The starting design is an 85-residue minibinder of three helices, modeled against a C40 family peptidase from Dialister. Its first helix provides most of the contacts, with the rest coming from the other two helices and the loop between them.

Target sequence: MLENKDFTDLLGIPFDKVKCWELVQEVYRRNHVHLPNYDEIPCIGEKYKYTGFAPVKEPSEGDICVYDLLGHGVDHAAVYLGNNMIIHATVPNGVCIERFSRYRPRLKGVYRYGNTRH

Starting binder: HLSPEEKKQREMLKDSLFWYEVVKAEIELVQKSKEMLENHRGELSPEELEMYQEALEDGPEEKYQQQLRELEELIQKLEDFIASQ

Backbone model:
Amino acid sequence: MLENKDFTDLLGIPFDKVKCWELVQEVYRRNHVHLPNYDEIPCIGEKYKYTGFAPVKEPSEGDICVYDLLGHGVDHAAVYLGNNMIIHATVPNGVCIERFSRYRPRLKGVYRYGNTRH
Amino acid sequence: HLSPEEKKQREMLKDSLFWYEVVKAEIELVQKSKEMLENHRGELSPEELEMYQEALEDGPEEKYQQQLRELEELIQKLEDFIASQ
């Protein structure tokens, strides 16, 4: 669940300034959670129990969606905003809000941040 | 040693090529979704039917084709820059 949902100032930022994981980090930073600077997205899908995330079947607001967009392993991440919407960084549109369903065929997992040891 | 600017341009080329393939895959999905819904509807599970219907609702093929053309132009500019180094 996101206490701060105001991301309008992020929209349109070019990919060379904010990449996909960096966008996820910024959404979480605005909600007082500092995610590690992973070099690649696969870390969250592989290390979820050590990073404060748990896999879930259905996305809810604030969940991280991870994708295998090209079929060679997890290569992209987005934050679910609710109502079939994600926010993510892309090359064609920069940072943008798009329908979750657009990328659903490539979805590899949904992860919810929570208190791992409370 | 590559300059910081050239390193940035090479990284952007890699990312642009990645997203070119992503958009191309979206176009292929839209085209397949039209075929499946027109010619194979009775053979589809409820989950498959929903997936193909959503693919057609999420974006017209023209939108993705325009994105593909814009990516081709960006890729060409990046390749020209790198080749001039």

On helix 1, the binder's Phe18, Trp19 and Val22 gather around target Leu69, while its Glu11 and Asp15 pair with target Lys19. Further along, binder Glu54 and Asp58 meet an arginine-rich stretch of the target, and helix 3 rests against target Val91, Pro92 and Arg102. All structures and outcomes here are computed, and none is confirmed by experiment. Each candidate is made from the best design so far, the parent, and every swap is in the binder.

The first candidate is Ala25→Glu, at a helix 1 alanine that only grazes target Arg106. As modeled, it appears to leave binding about the same, and the parent stays. The glutamate forms a salt bridge with that arginine, but binder Leu29 and Met51 lose contact with target Pro105, which may cancel the gain.

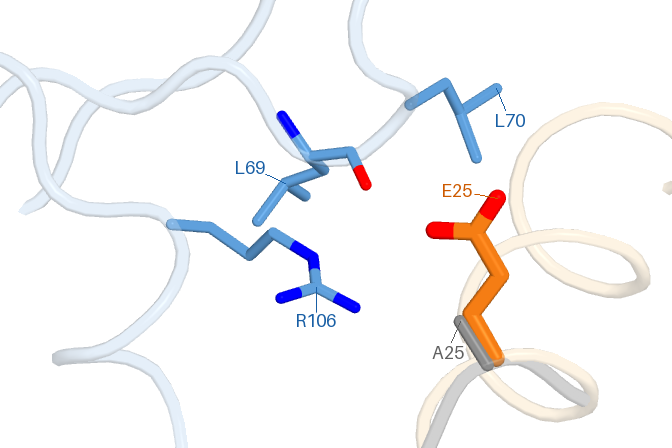
Ala25→Glu is shown with the old side chain in gray, the new one in orange, and target Leu69, Leu70 and Arg106 in blue. In every panel, a dashed line is a polar contact in that particular model; the text counts only contacts that most of the models share.

Glu26→Asp + Met51→Leu changes a helix 1 glutamate that brushes target Arg102 and Tyr103, and a helix 2 methionine lying against target Pro105. In silico, affinity improves, and this becomes the parent. Asp26 forms salt bridges with target Arg102 and Arg106, and Leu51 keeps the proline contact, though binder Glu11 loses its bridge to target Lys19. The shorter acid plausibly sits better between the arginines, but neither swap is tested alone.

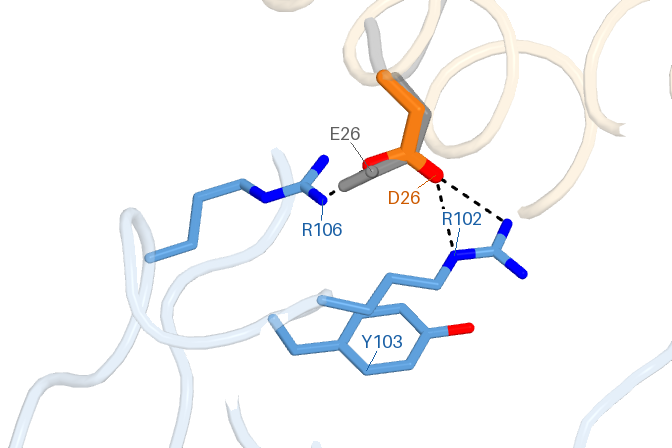
Glu26→Asp is shown with target Arg102, Tyr103 and Arg106.

Trp19→Met replaces the helix 1 ring that nestles among target Leu69, His76, Thr90, Val91 and Pro92. The swap greatly weakens predicted binding and is dropped. Methionine reaches target Thr90, Pro92 and Tyr103, and the binder shifts, losing salt bridges to target Asp16 and Lys19. A thin, flexible chain probably cannot fill the space of a broad indole.

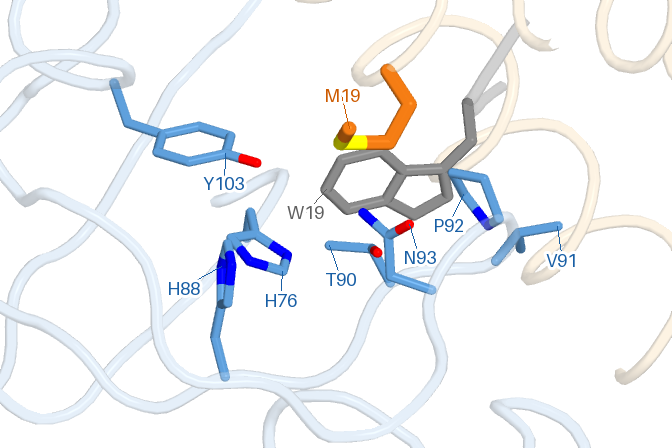
Trp19→Met is shown among target His76, Thr90, Val91, Pro92 and Tyr103.

Trp19→Leu puts a branched aliphatic side chain into the same tryptophan site. Against the parent, it is predicted to lose by a wide margin and is discarded. The binder has no reliable modeled placement, so new contacts cannot be read. Together with methionine, this suggests that the site needs size and flatness as well as hydrophobicity.

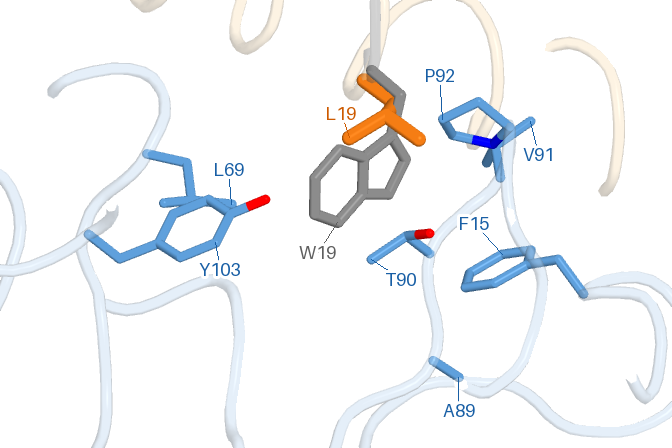
Trp19→Leu is shown near target Leu69, Thr90, Val91, Pro92 and Tyr103.

Glu21→Ile alters a helix 1 residue that leans on target Leu70. The swap is expected to make binding weaker and is not kept. Isoleucine still touches that leucine, but binder Val22 no longer does, while binder Glu57 gains a bridge to target Arg99. The branched newcomer may disturb its neighbor's packing.

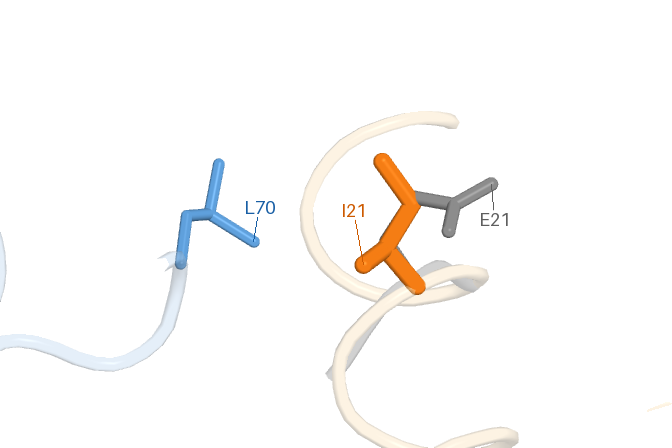
Glu21→Ile is shown beside target Leu70.

Glu11→Lys + Asp26→Lys reverses two helix 1 charges, the first in faint contact with target Lys19 and the second paired with target Arg102 and Arg106. The change seems to hurt modeled binding badly, so the parent stands. No dependable arrangement of the complex emerges. Repulsion from the target's positive residues is a likely cause, though each swap's share is unknown.

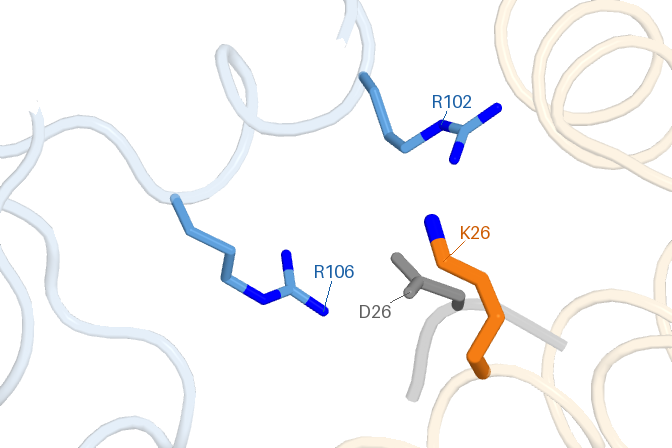
Asp26→Lys is shown with target Arg102 and Arg106.

In Glu54→Ala + Glu57→Arg, the first glutamate, on helix 2, touches target Ser101 and pairs with target Arg104, while the second, in the loop, just reaches target Arg99. Modeled together, the swaps appear to leave binding essentially unaffected and are set aside. Ala54 makes no lasting contact, and Arg57 stays at the fringe of target Arg99. The lost salt bridge seems dispensable.

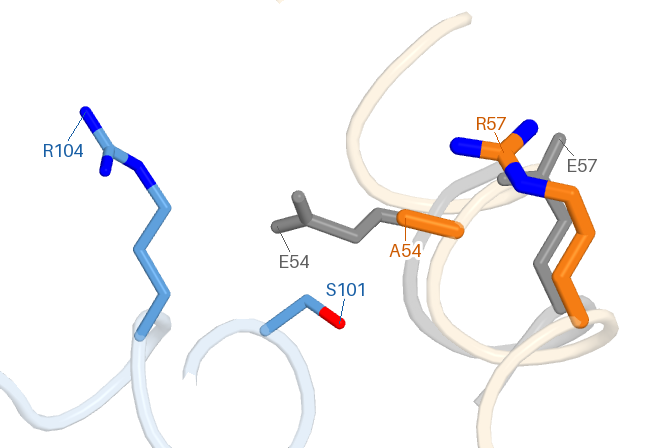
Glu54→Ala + Glu57→Arg is shown with target Ser101 and Arg104.

Val22→Ile enlarges a helix 1 valine that sits against target Leu69 and Leu70 and hydrogen-bonds through its backbone to target Arg106. Computed affinity declines sharply, and valine stays. Isoleucine still meets both leucines, but other contacts go, including binder Asp26's bridge to target Arg106 and binder Glu21's packing with target Leu70. The site is probably too snug for an extra carbon.

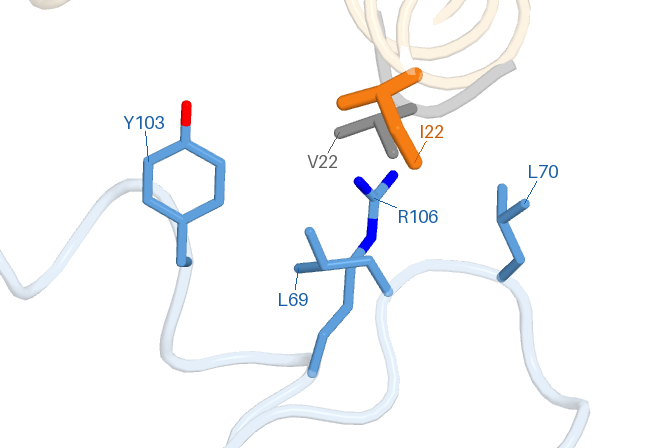
Val22→Ile is shown among target Leu69, Leu70, Tyr103 and Arg106.

Asp15→Glu lengthens a helix 1 acid that lies against target Phe15 and pairs with target Lys19. The swap leaves predicted binding roughly unchanged and is not adopted. Glutamate keeps the phenylalanine contact without the salt bridge, suggesting that this charge pair contributes little.

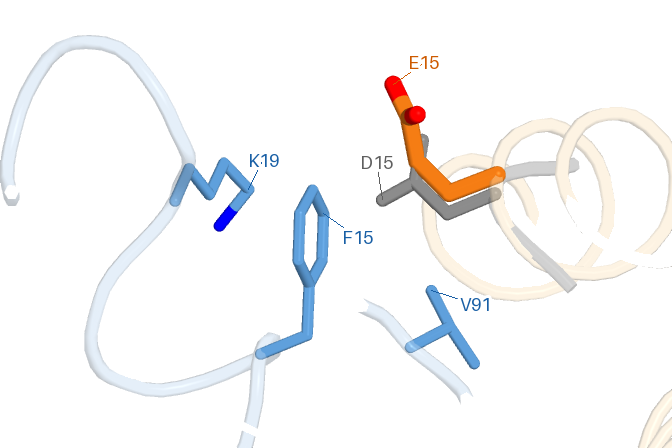
Asp15→Glu is shown with target Phe15, Lys19 and Val91.

Ser16→Lys + Tyr64→Met changes a helix 1 serine that skims target Val91 and a helix 3 tyrosine resting on target Arg102. The pair likely loses to the parent on modeled binding and is dropped. Binder Lys16 bridges to target Asp16, but binder Lys8 gives up its own bridge there, and Met64 hardly reaches the arginine. Trading one bridge for another may fail to offset the lost ring, although the effects cannot be separated.

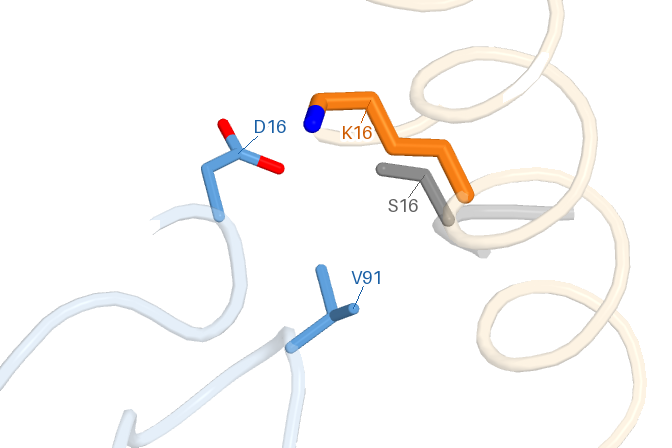
Ser16→Lys is shown with target Asp16 and Val91.

Glu54→Phe puts an aromatic ring in place of the acid that contacts target Ser101 and Arg104. Binding is expected to be little different, and the parent remains. Phenylalanine makes only glancing contact with both residues, again suggesting that the salt bridge here is optional.

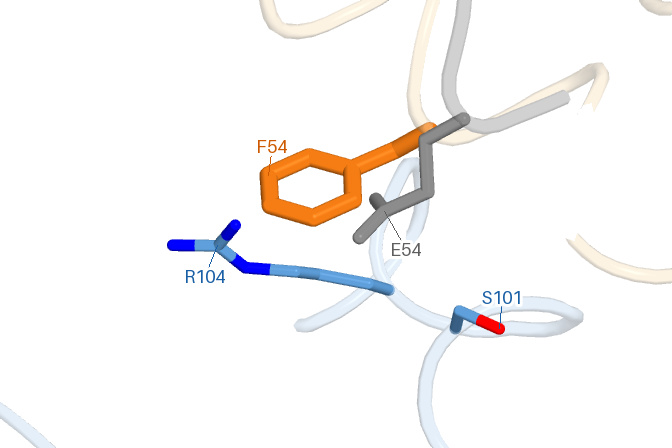
Glu54→Phe is shown beside target Ser101 and Arg104.

Leu71→Phe changes the helix 3 leucine that covers target Val91 and Pro92. In the prediction it seems to hurt a great deal, so leucine is retained. The ring touches the same residues, while binder Met12 loses contact with target Val91. Crowding is possible, but the contacts do not fully explain so large a drop.

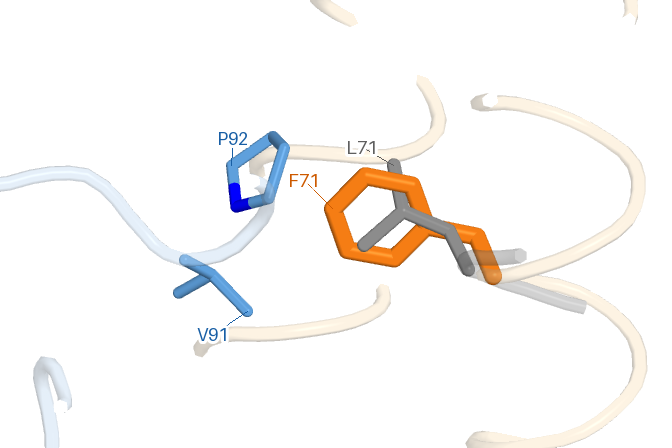
Leu71→Phe is shown with target Val91 and Pro92.

Glu62→Gln removes a charge from a helix 3 position with no consistent target contact. As modeled, it appears to enhance binding, and this candidate becomes the parent. Glutamine makes no consistent contact either, though binder Glu11 regains its bridge to target Lys19. Any effect is presumably indirect, and the contacts do not show how it arises.

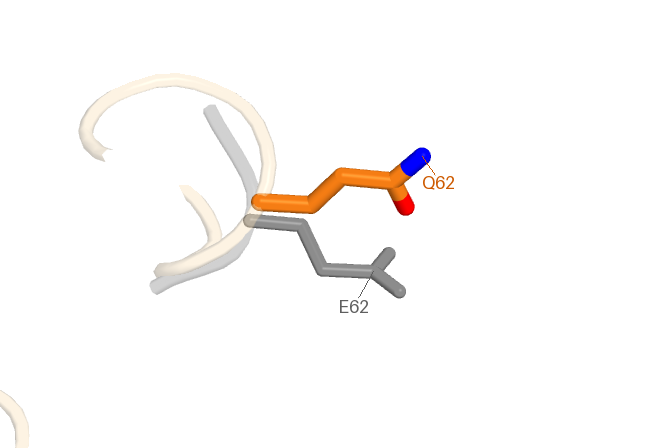
Glu62→Gln is shown with no target residue near enough to draw.

Ala25→Glu is now tried in this parent, where the alanine again lightly touches target Arg106. In silico, affinity declines, and the swap is left behind. Glu25 bridges to that arginine as before, but binder Val22 loses its backbone hydrogen bond to it. In both backgrounds, the new bridge seems to come at the expense of existing contacts.

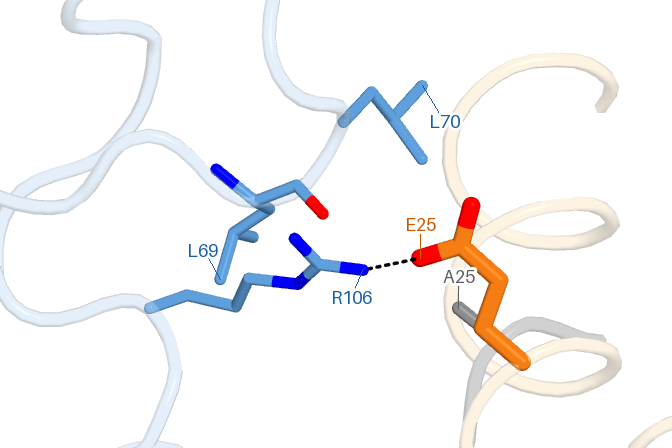
Ala25→Glu is shown near target Leu69, Leu70 and Arg106.

Gln67→Glu adds a charge where a helix 3 glutamine lies against target Pro92 and hydrogen-bonds to target Arg102. The swap strengthens predicted binding and is carried into the new parent. Glutamate keeps the proline contact, forms a salt bridge with the arginine and hydrogen-bonds to target Asn93. These gains apparently outweigh having the like charge of target Glu98 nearby.

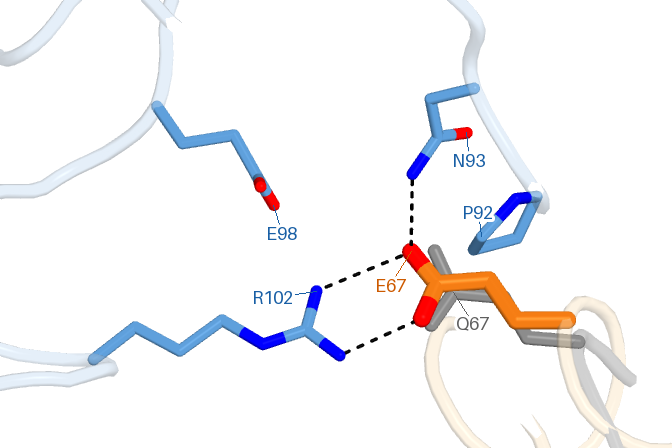
Gln67→Glu is shown among target Pro92, Asn93, Glu98 and Arg102.

Glu54→Trp brings the largest side chain to the position that touches target Ser101 and pairs with target Arg104. Against the parent, it is predicted to lose on binding and is not kept. Tryptophan presses against both residues without a salt bridge. Since the alanine and phenylalanine candidates tolerate losing that bridge, albeit in an earlier parent, bulk is the likelier problem.

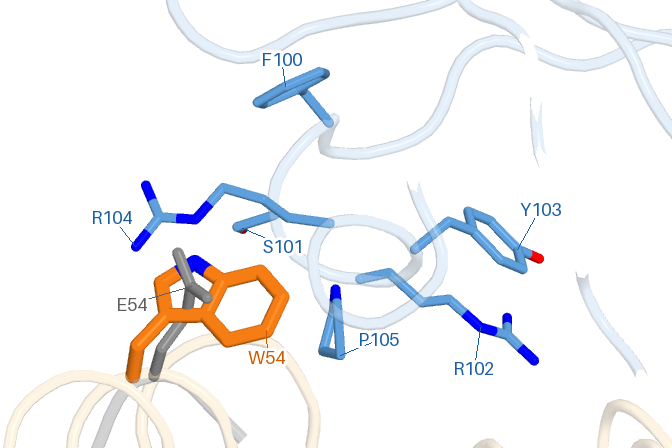
Glu54→Trp is shown along the target stretch from Phe100 to Pro105.

Asp15→Ile substitutes a hydrophobic residue for the acid that contacts target Phe15 and Lys19. The swap should make little difference to computed binding, and aspartate stays. Isoleucine gives up the salt bridge and packs against target Phe15 and Val91. As with glutamate, keeping the packing may be enough here.

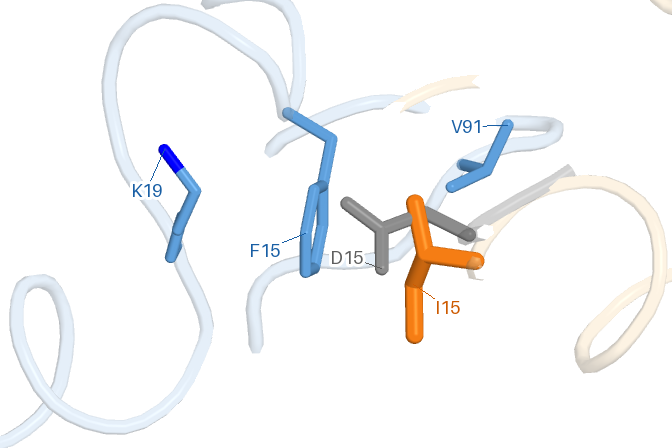
Asp15→Ile is shown with target Phe15, Lys19 and Val91.

Lys8→Ala + Glu67→Lys removes a helix 1 bridge to target Asp16 and reverses the helix 3 charge paired with target Arg102. The change seems to hurt predicted binding severely and is discarded. Ala8 has no stable contact, Lys67 keeps only the hydrogen bond to target Asn93, and binder Trp19 and Val22 also lose contacts. Giving up both salt bridges is a plausible cause, but neither swap can be singled out.

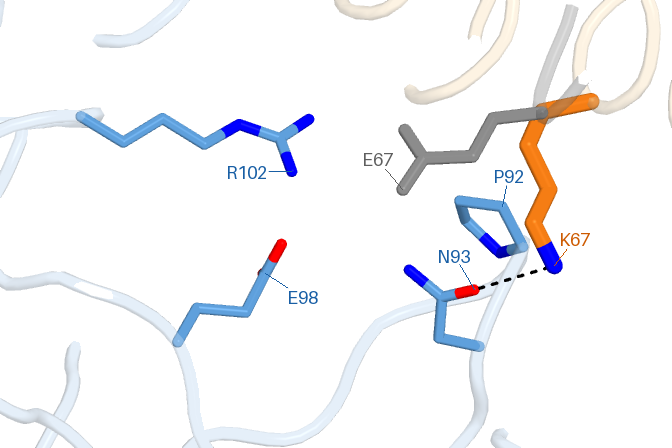
Glu67→Lys is shown with target Pro92, Asn93, Glu98 and Arg102.

The best design overall carries Glu26→Asp + Met51→Leu + Glu62→Gln + Gln67→Glu. It is predicted to bind far better than the starting design, and its interface is modeled with confidence.

Final binder: HLSPEEKKQREMLKDSLFWYEVVKADIELVQKSKEMLENHRGELSPEELELYQEALEDGPEQKYQQELRELEELIQKLEDFIASQ

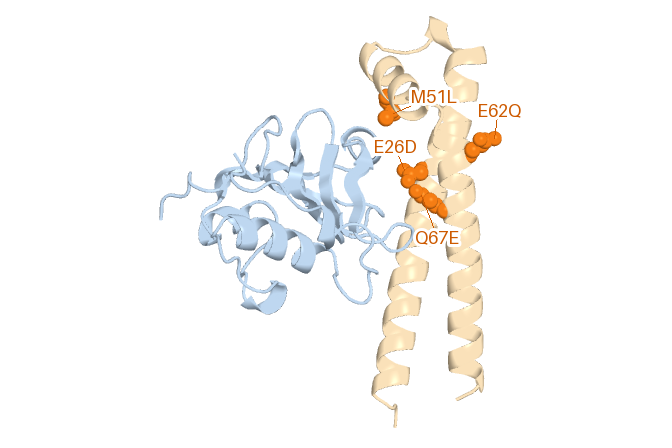
The whole final complex is shown with the target in pale blue, the binder in pale orange, and the side chains that differ from the start as orange spheres.

The predictions favor a closely fitted hydrophobic center, with binder Trp19 spanning target Leu69, His76 and the Thr90 to Pro92 loop, binder Val22 against target Leu69 and Leu70, and binder Leu71 over target Val91 and Pro92. Beside this center, they favor acids facing the target's arginines: binder Glu67 at target Arg102, and binder Asp26, introduced together with Leu51, between target Arg102 and Arg106. They also prefer glutamate to isoleucine at binder position 21 and, for unclear reasons, glutamine to glutamate at 62.

Binder positions 15 and 54 look more forgiving, and their salt bridges appear optional. On the binder, the predictions argue against shrinking Trp19, enlarging Val22 or Leu71, placing tryptophan at 54, or adding an acid at 25 that costs existing contacts. Judging from paired swaps only, they also disfavor lysines facing the target's positive residues.